# Fitting a minibinder to a DUF3221 domain protein

Our target was a DUF3221 domain-containing protein from Halalkalibacter, possibly just one domain of it: MVLCLSLVLLKNYDTEKLDNPTDFFNGGDFEGYAVKTEGNSILITNNISGDNMGVWLSSTEPITIELGQYVRVWYKNNQALGSSPAKAELDRFEMINENNYSNSALTYDKAIQKALKEIENNDQFQAPVIKSIIYDDVTNTWSIEVGRMQNDYSITINVDDQN

We began with this 75-residue minibinder: MIERFTFELDDGRTITIIIFFKANGSLTIWYTIKDDDDGDVLDAGVVIVNDNTNLEDVLPPEIVEAFGFVLRRRR

Predicted structure:
């Protein structure tokens, strides 16, 4: 057997642990922001590990998840296809985050919707990743960092806190 | 629990392996292989591992080797 080249080529090794079991999606298969729809499918992405991760979830029933919402999801039959983004069938979901920005006119999901609208026709963001969400209550402005699954490039989109 | 492992290779690639440990004993392995120069994802995937999963059938060979290295270091 040919020795696998990754160990021969290894220059550096690093590890990072997230020690709290309650952070492991609380029993779900994945968590993230809904960022795109295509037909009967919705893309959920996150950057929790420091890497962009995403899954396209398909369903035979209408998906009631709205763009910008943070959800915990379960895969049908505990199965996913290995791709980037991954692909799975949606079994069920839960809404996880409630708005915790006490003085904002928009909820976080509505601010994200507005940011996603600004890039909806930008072919550089076909698989967007929400990397950070900051509300500035002095300027009443949301700053939303949006990356992409393809690499580490990201931009910050400023959204006025207006309905 | 989530563990993230990063391997920088001499050929200008970086492997990241992210392991999600579920309470039921199953594992989910997410991996990426990126180009160090521009950060482009060259390969990526996810595997759900159970008792009878043969990793060599479902993962690239360099990911299998990196995963084996992780297991040896945890002992």
């Amino acid at each position: 057997m040919v020795l696998c080249l990754s160990l021969v080529l290894l220059k550096n090794y690093d590890t990072e642990k997230l020690d709290n079991p309650t952070d492991f999606f609380n029993g779900g298969d994945f968590e993230g922001y809904a960022v795109k729809t295509e037909g009967n499918s919705i893309l959920i992405t996150n950057n929790i590990s420091g890497d962009n991760m995403g899954v396209w979830l398909s369903s035979t029933e209408p998906i009631t998840i709205e763009l910008g919402q943070y959800v915990r999801v379960w895969y049908k039959n505990n199965q996913a296809l290995g791709s980037s983004p991954a692909k799975a069938e949606l079994d069920r979901f839960e809404m996880i985050n409630e708005n915790n920005y006490s003085n904002s006119a928009l909820t976080y999901d509505k601010a994200i919707q507005k940011a996603l609208k600004e890039i909806e026709n930008n072919d550089q963001f076909q698989a967007p990743v929400i990397k950070s969400i900051i509300y500035d209550d002095v300027t009443n402005t949301w700053s939303i960092e949006v990356g992409r699954m393809q690499n580490d490039y990201s931009i910050t989109i400023n959204v006025d806190d207006q309905n | 629990m989530i563990e993230r492992f990063t391997f920088e290779l001499d050929d200008g690639r970086t492997i990241t392996i992210i392991i999600f440990f579920k309470a039921n004993g199953s594992l989910t392995i997410w991996y990426t292989i990126k180009d160090d120069d521009d950060g482009d994802v060259l390969d990526a995937g996810v595997v759900i591992v159970n008792d009878n999963t043969n990793l060599e059938d479902v993962l690239p060979p360099e990911i299998v080797e990196a995963f084996g290295f992780v297991l040896r270091r945890r002992r």

Let's look at the site. The binder's first strand paired with the target's backbone from Lys11 to Leu18. Its other strands lay against a mixed surface that included the target's Phe24, Phe25, Asp51 and Met53, and its helix reached the target's Leu7, Leu10 and Tyr13.

All the structures, and every verdict on binding, came from computation rather than experiment. A script chose the edits, all in the binder, and each variant was built on and compared with the best design so far, which I'll call the reference.

## The sheet and the paired strand

We start with F21I, which left predicted binding about where it was. Neither phenylalanine nor isoleucine at this second-strand position kept a steady hold on the target, so the starting design remained the reference.

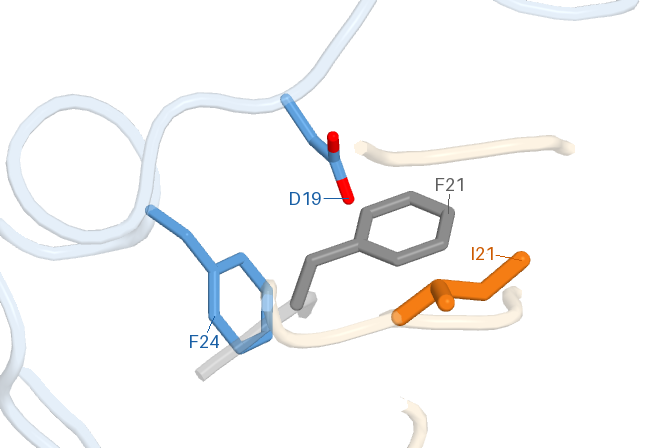
F21I near the target's Asp19 and Phe24, with the old side chain gray, the new one orange and target residues blue. In every panel, a dashed line is a polar contact in that particular model; the text counts only contacts that most of the models share.

On the same strand, I18T with F20T was predicted to weaken binding severely. The binder's Ile18 had rested against the target's Ser49 and Asp51, and its Phe20 against Phe24, Phe25 and Met53. With the threonines, the model could not place the binder reliably. Small polar side chains probably covered that largely greasy patch poorly.

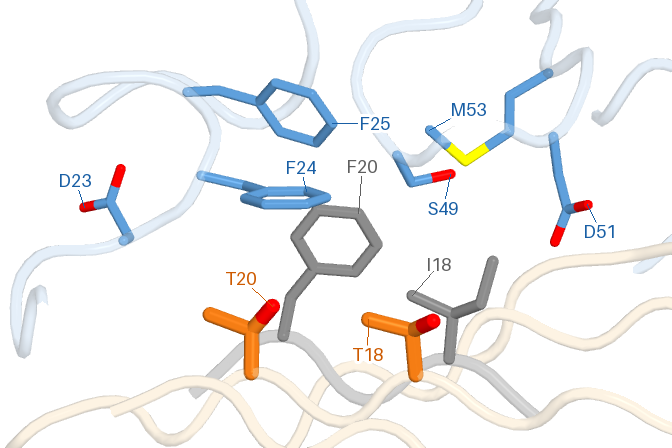
I18T and F20T with the target's Phe24, Phe25, Ser49, Asp51 and Met53.

F5H brought a predicted gain and became the reference. On the first strand, the binder's Phe5 had simply leaned on the target's Thr15. Histidine formed hydrogen bonds to both Tyr13 and Thr15, and lay against Tyr13. Its ring nitrogens plausibly suited these polar neighbors better than a plain hydrocarbon ring did.

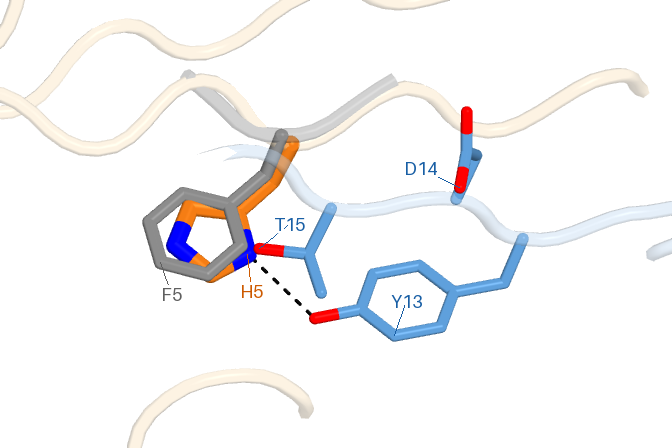
F5H beside the target's Tyr13, Asp14 and Thr15.

With E3N and R4F together, the binder was far less likely to bind, by the model, and its position became uncertain. Its Glu3 had touched the target's Lys17. Its Arg4 had made salt bridges to the target's Glu16 and Asp51 and a hydrogen bond to the Ser49 backbone. Phenylalanine can do none of that side-chain chemistry, which makes R4F the likelier culprit, though it was never tested alone.

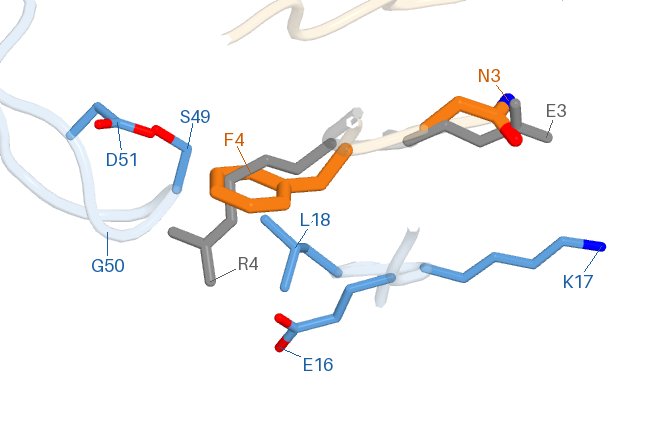
E3N and R4F, laid onto the earlier design's pose, with the target's Glu16, Lys17, Ser49 and Asp51.

H5P, F7W, E8T and K22H together produced a large predicted loss, with no dependable binding geometry. In the reference, the binder's His5 had bonded to Tyr13 and Thr15, Phe7 had nestled against Leu10 and Tyr13, Glu8 had paired with Lys11 and Asn12, and Lys22 had made a salt bridge to Asp29. Proline fits strands badly and may have disrupted the pairing, but any of these edits could have contributed.

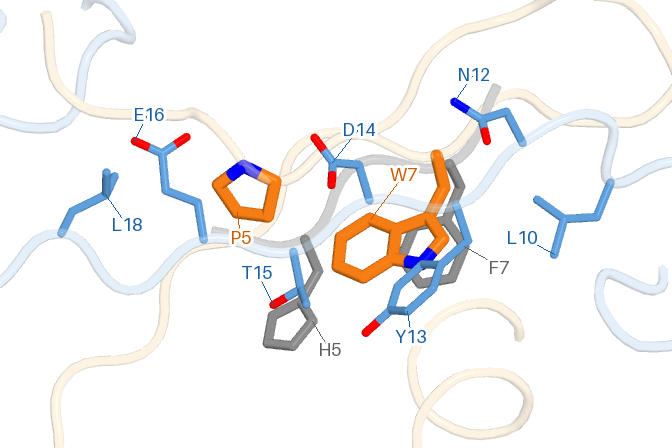
H5P and F7W, laid onto the earlier design's pose, with the target's Leu10, Tyr13 and Thr15.

## The helix and the sheet's edges

The combination F7L, E8Q, I48T and E65N was predicted to weaken binding, and left the model unsure where the binder sat. Besides changing positions 7 and 8, it replaced the fourth strand's Ile48, which had met the target's Tyr75, Asn78 and Gln79, and the helix's Glu65, which had hydrogen-bonded to the target's backbone from Cys4 to Ser6. Lost nonpolar bulk is one possible explanation.

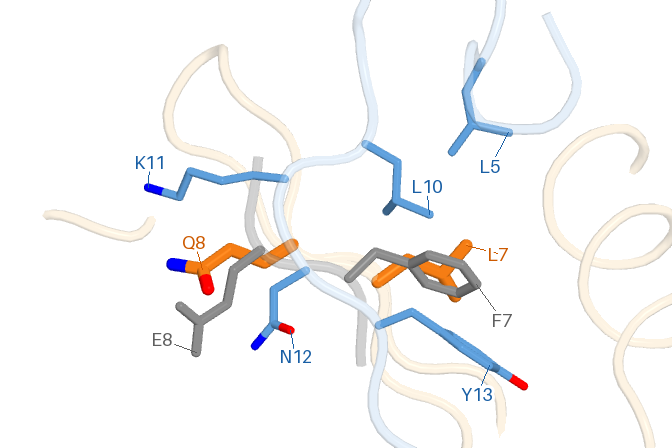
F7L and E8Q with the target's Leu10, Lys11, Asn12 and Tyr13.

Reversing charges on the helix with E62R and E65K made no real difference to predicted binding, so the reference stayed. Lysine gave up Glu65's hydrogen bonds but still touched the target's Leu5, and Arg62 settled against that leucine, which Glu62 had only grazed. Apparently an acid was not essential at either position.

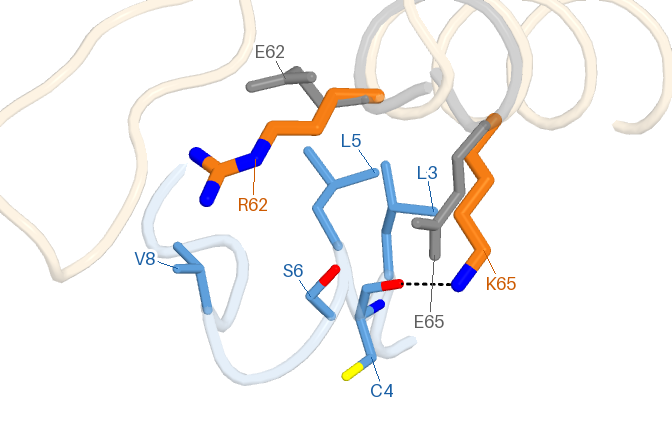
E62R and E65K near the target's Cys4, Leu5 and Ser6.

I2A with A44G was predicted to strengthen binding, and both edits were carried forward. On the first strand, alanine kept isoleucine's backbone pairing with the target's Leu18 and its contact with Leu18 and Phe24. The binder's Ala44 had only brushed the target's Ser83 and Ser84, whereas Gly44 made a backbone hydrogen bond to Ser83, perhaps because losing the methyl group allowed a closer approach. Some contacts elsewhere lapsed, including the binder's Ile18 with Ser49. We can't divide the credit.

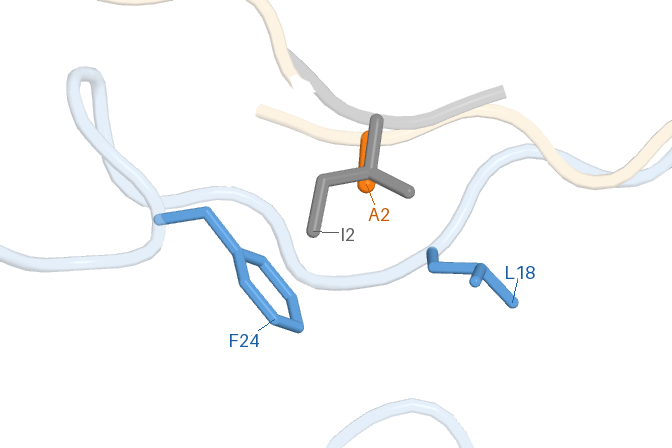
I2A against the target's Leu18 and Phe24.

For H5Y with A66S, the result was a predicted loss. Tyrosine lay against the target's Thr15, much as the original phenylalanine had, without histidine's hydrogen bonds to Tyr13 and Thr15. The binder's Arg4 also lost a backbone hydrogen bond to Thr15. Helix position 66 had no lasting target contact either way, so suspicion falls mainly on the tyrosine.

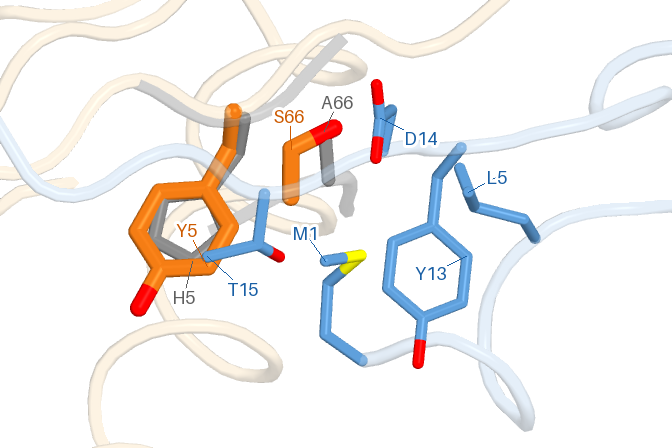
H5Y and A66S with the target's Leu5, Tyr13, Asp14 and Thr15.

S26Y alone made the design less likely to bind, by the model. On the third strand, serine had made no consistent contact, and tyrosine merely skimmed the target's Asn78. The contacts don't explain this loss.

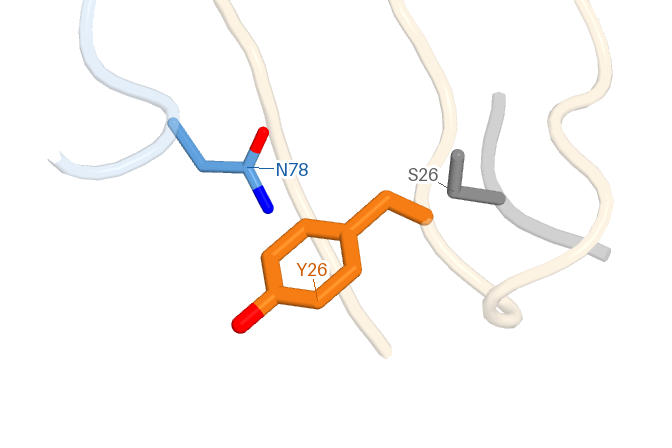
S26Y near the target's Asn78.

E8P with F21N gave a steep predicted loss. Proline still touched the target's Asn12, but Glu8's backbone hydrogen bonds to Lys11 and Asn12 were gone, consistent with proline having no amide hydrogen to donate. The binder's Leu9, Asp10 and Arg4 lost contacts too, suggesting that the strand had loosened. Asn21 gave up only Phe21's glancing contact with the target's Thr22 and Asp23. New hydrogen bonds to the target's Asn78, Ser83 and Ser84 evidently did not compensate.

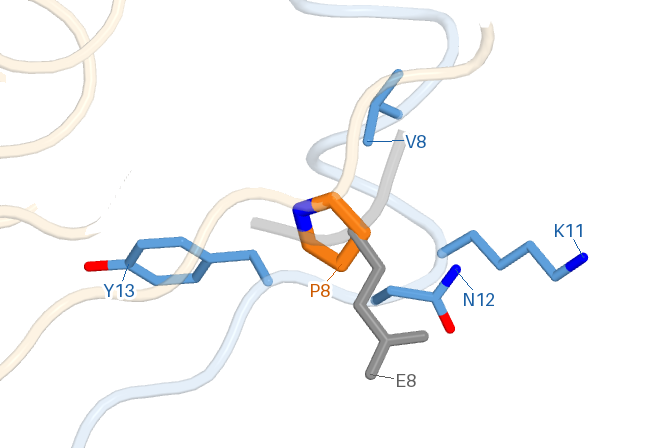
E8P beside the target's Lys11, Asn12 and Tyr13.

Taken together, E3F, E8M, N50T and E65D were predicted to weaken binding. The binder's Phe3 gained contact with Lys17, Met8 preserved the strand pairing, and loop position 50 remained marginal. The clearest change was that the shorter Asp65 lost Glu65's hydrogen bonds to the target's Leu5 and Ser6. Since lysine had been tolerated there alongside E62R, reach may have mattered more than those bonds, but this variant couldn't settle it.

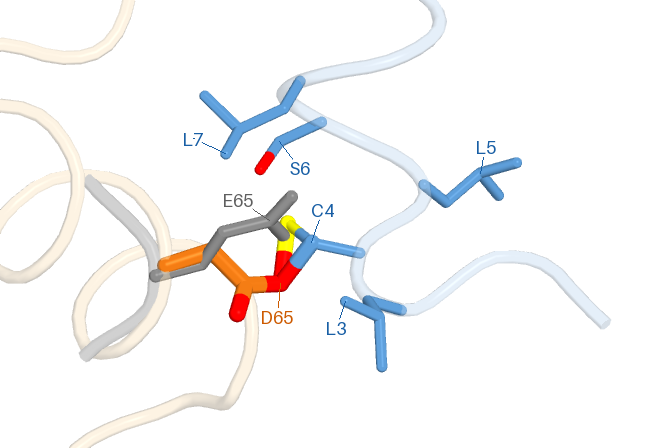
E65D with the target's Cys4, Leu5, Ser6 and Leu7.

## The sheet's middle and its surroundings

I18L left predicted binding essentially unchanged and was not kept. Leucine, similar in size and greasiness, covered the target's Asp51 and Met53 just as isoleucine had. Elsewhere, the binder's Glu65 slipped off Cys4.

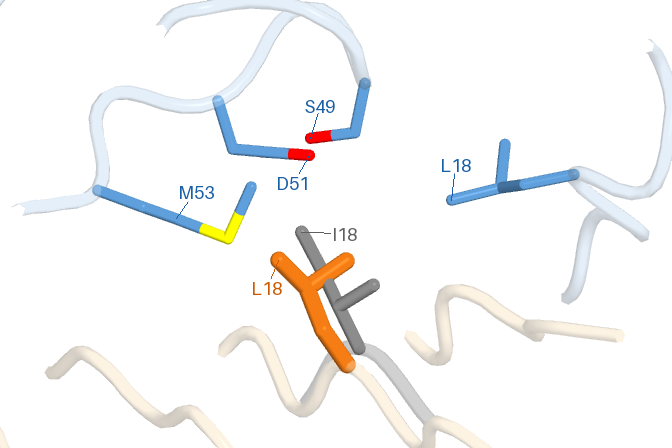
I18L with the target's Leu18, Ser49, Asp51 and Met53.

D10L, I17L, I18L and V47A together yielded a predicted gain and became the reference. In the binder's loop, Leu10 kept aspartate's backbone bond and contact with the target's Leu9, and added contact with Lys11, whose long hydrocarbon stem can suit a leucine. The binder's Leu18 now reached the target's Leu18 and Ser49 as well as Asp51 and Met53. Positions 17 and 47 stayed clear of the target. Since I18L alone had been neutral, the gain presumably needed at least one of its companions.

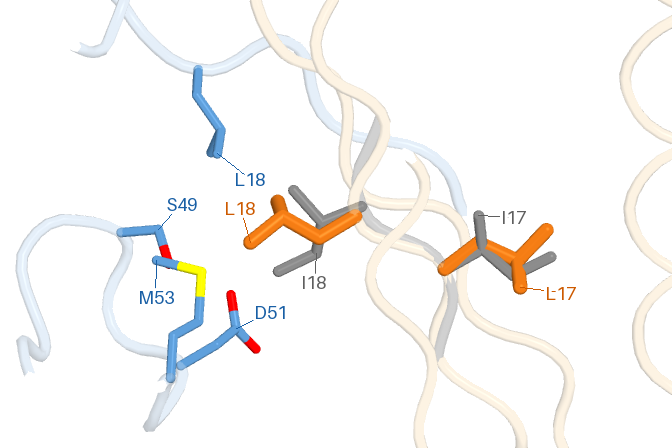
I17L and I18L with the target's Leu18, Ser49, Asp51 and Met53.

Predicted binding held level with I29V, so the reference stood. Neither side chain at this third-strand position engaged the target steadily, and the binder's Leu18 let go of Ser49 at no evident cost.

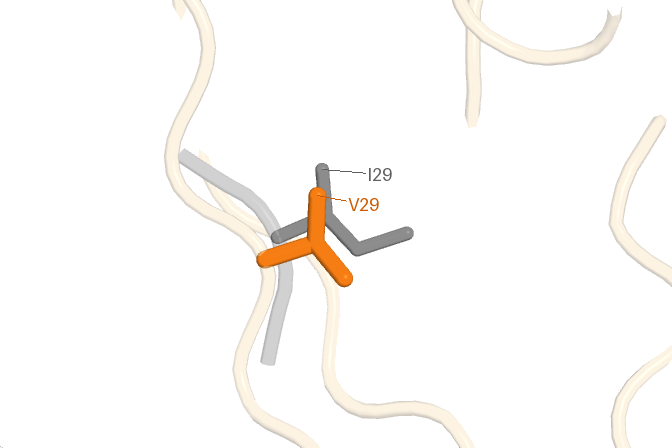
I29V, with no target residue close enough to be drawn.

H5Y with R73W was much less likely to bind, by the model. Again tyrosine lacked histidine's hydrogen bonds, and the binder's Arg4 lost its backbone bond to Thr15. On the helix, Trp73 lay against the target's Tyr13 as arginine had, and Glu65 gained a hydrogen bond to the Leu7 backbone. The repeated pattern pointed to position 5, though the contacts don't explain why this loss was larger.

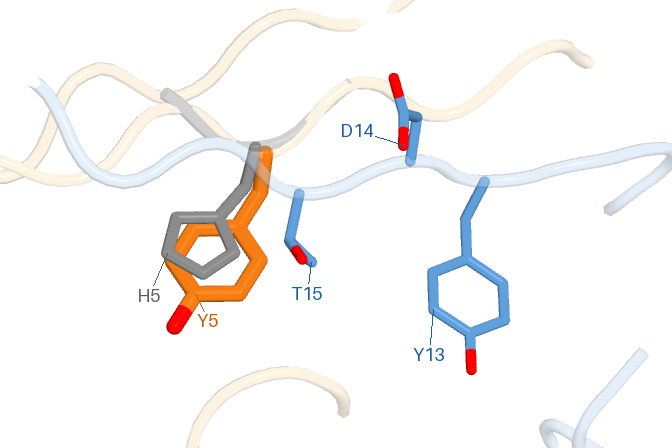
H5Y beside the target's Tyr13, Asp14 and Thr15.

S26Y with V70A came out about even in predicted binding and was not adopted. The binder's Tyr26 again skimmed Asn78, its helix position 70 only brushed Tyr13 before and after, and its Leu18 lost contact with Ser49. Nothing in these contacts shows why S26Y was tolerated this time.

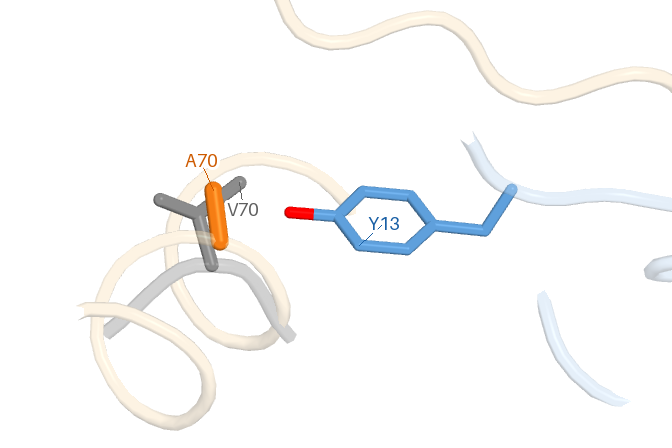
V70A near the target's Tyr13.

## The whole interface

The best design overall carried I2A, F5H, D10L, I17L, I18L, A44G and V47A. It was predicted to bind far more strongly than the starting design, with a confidently modelled interface.

Here is its sequence: MAERHTFELLDGRTITLLIFFKANGSLTIWYTIKDDDDGDVLDGGVAIVNDNTNLEDVLPPEIVEAFGFVLRRRR

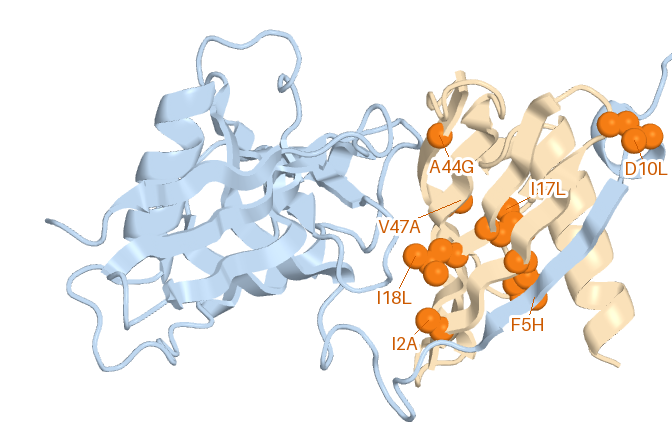
The final complex, with the target pale blue, the binder pale orange and the side chains that differ from the start as orange spheres.

So what does this target want? The predictions favor an unbroken first strand, paired with the target's backbone from Lys11 to Leu18. Along it, they favor arginine at binder position 4 for the target's Glu16 and Asp51, and histidine at 5 for Tyr13 and Thr15, the only gain traced to a single edit. Alanine was enough at position 2.

The best model also kept large nonpolar side chains on the binder: Phe7 and Phe69 against the target's Leu7, Leu10 and Tyr13, Leu10 against Leu9 and Lys11, and Leu18 and Phe20 around Met53. The binder's Trp30, never varied, covered the target's Phe30 and Ala86, while its Ile48 met Tyr75 and its Lys22 and Lys34 formed salt bridges with Asp29 and Asp152. Charge at binder positions 62 and 65 seemed negotiable.

The predictions argue against proline in the paired strand, tyrosine at position 5, giving up Arg4, and small polar residues at 18 and 20. Those warnings came from combined edits, so treat them as inferences.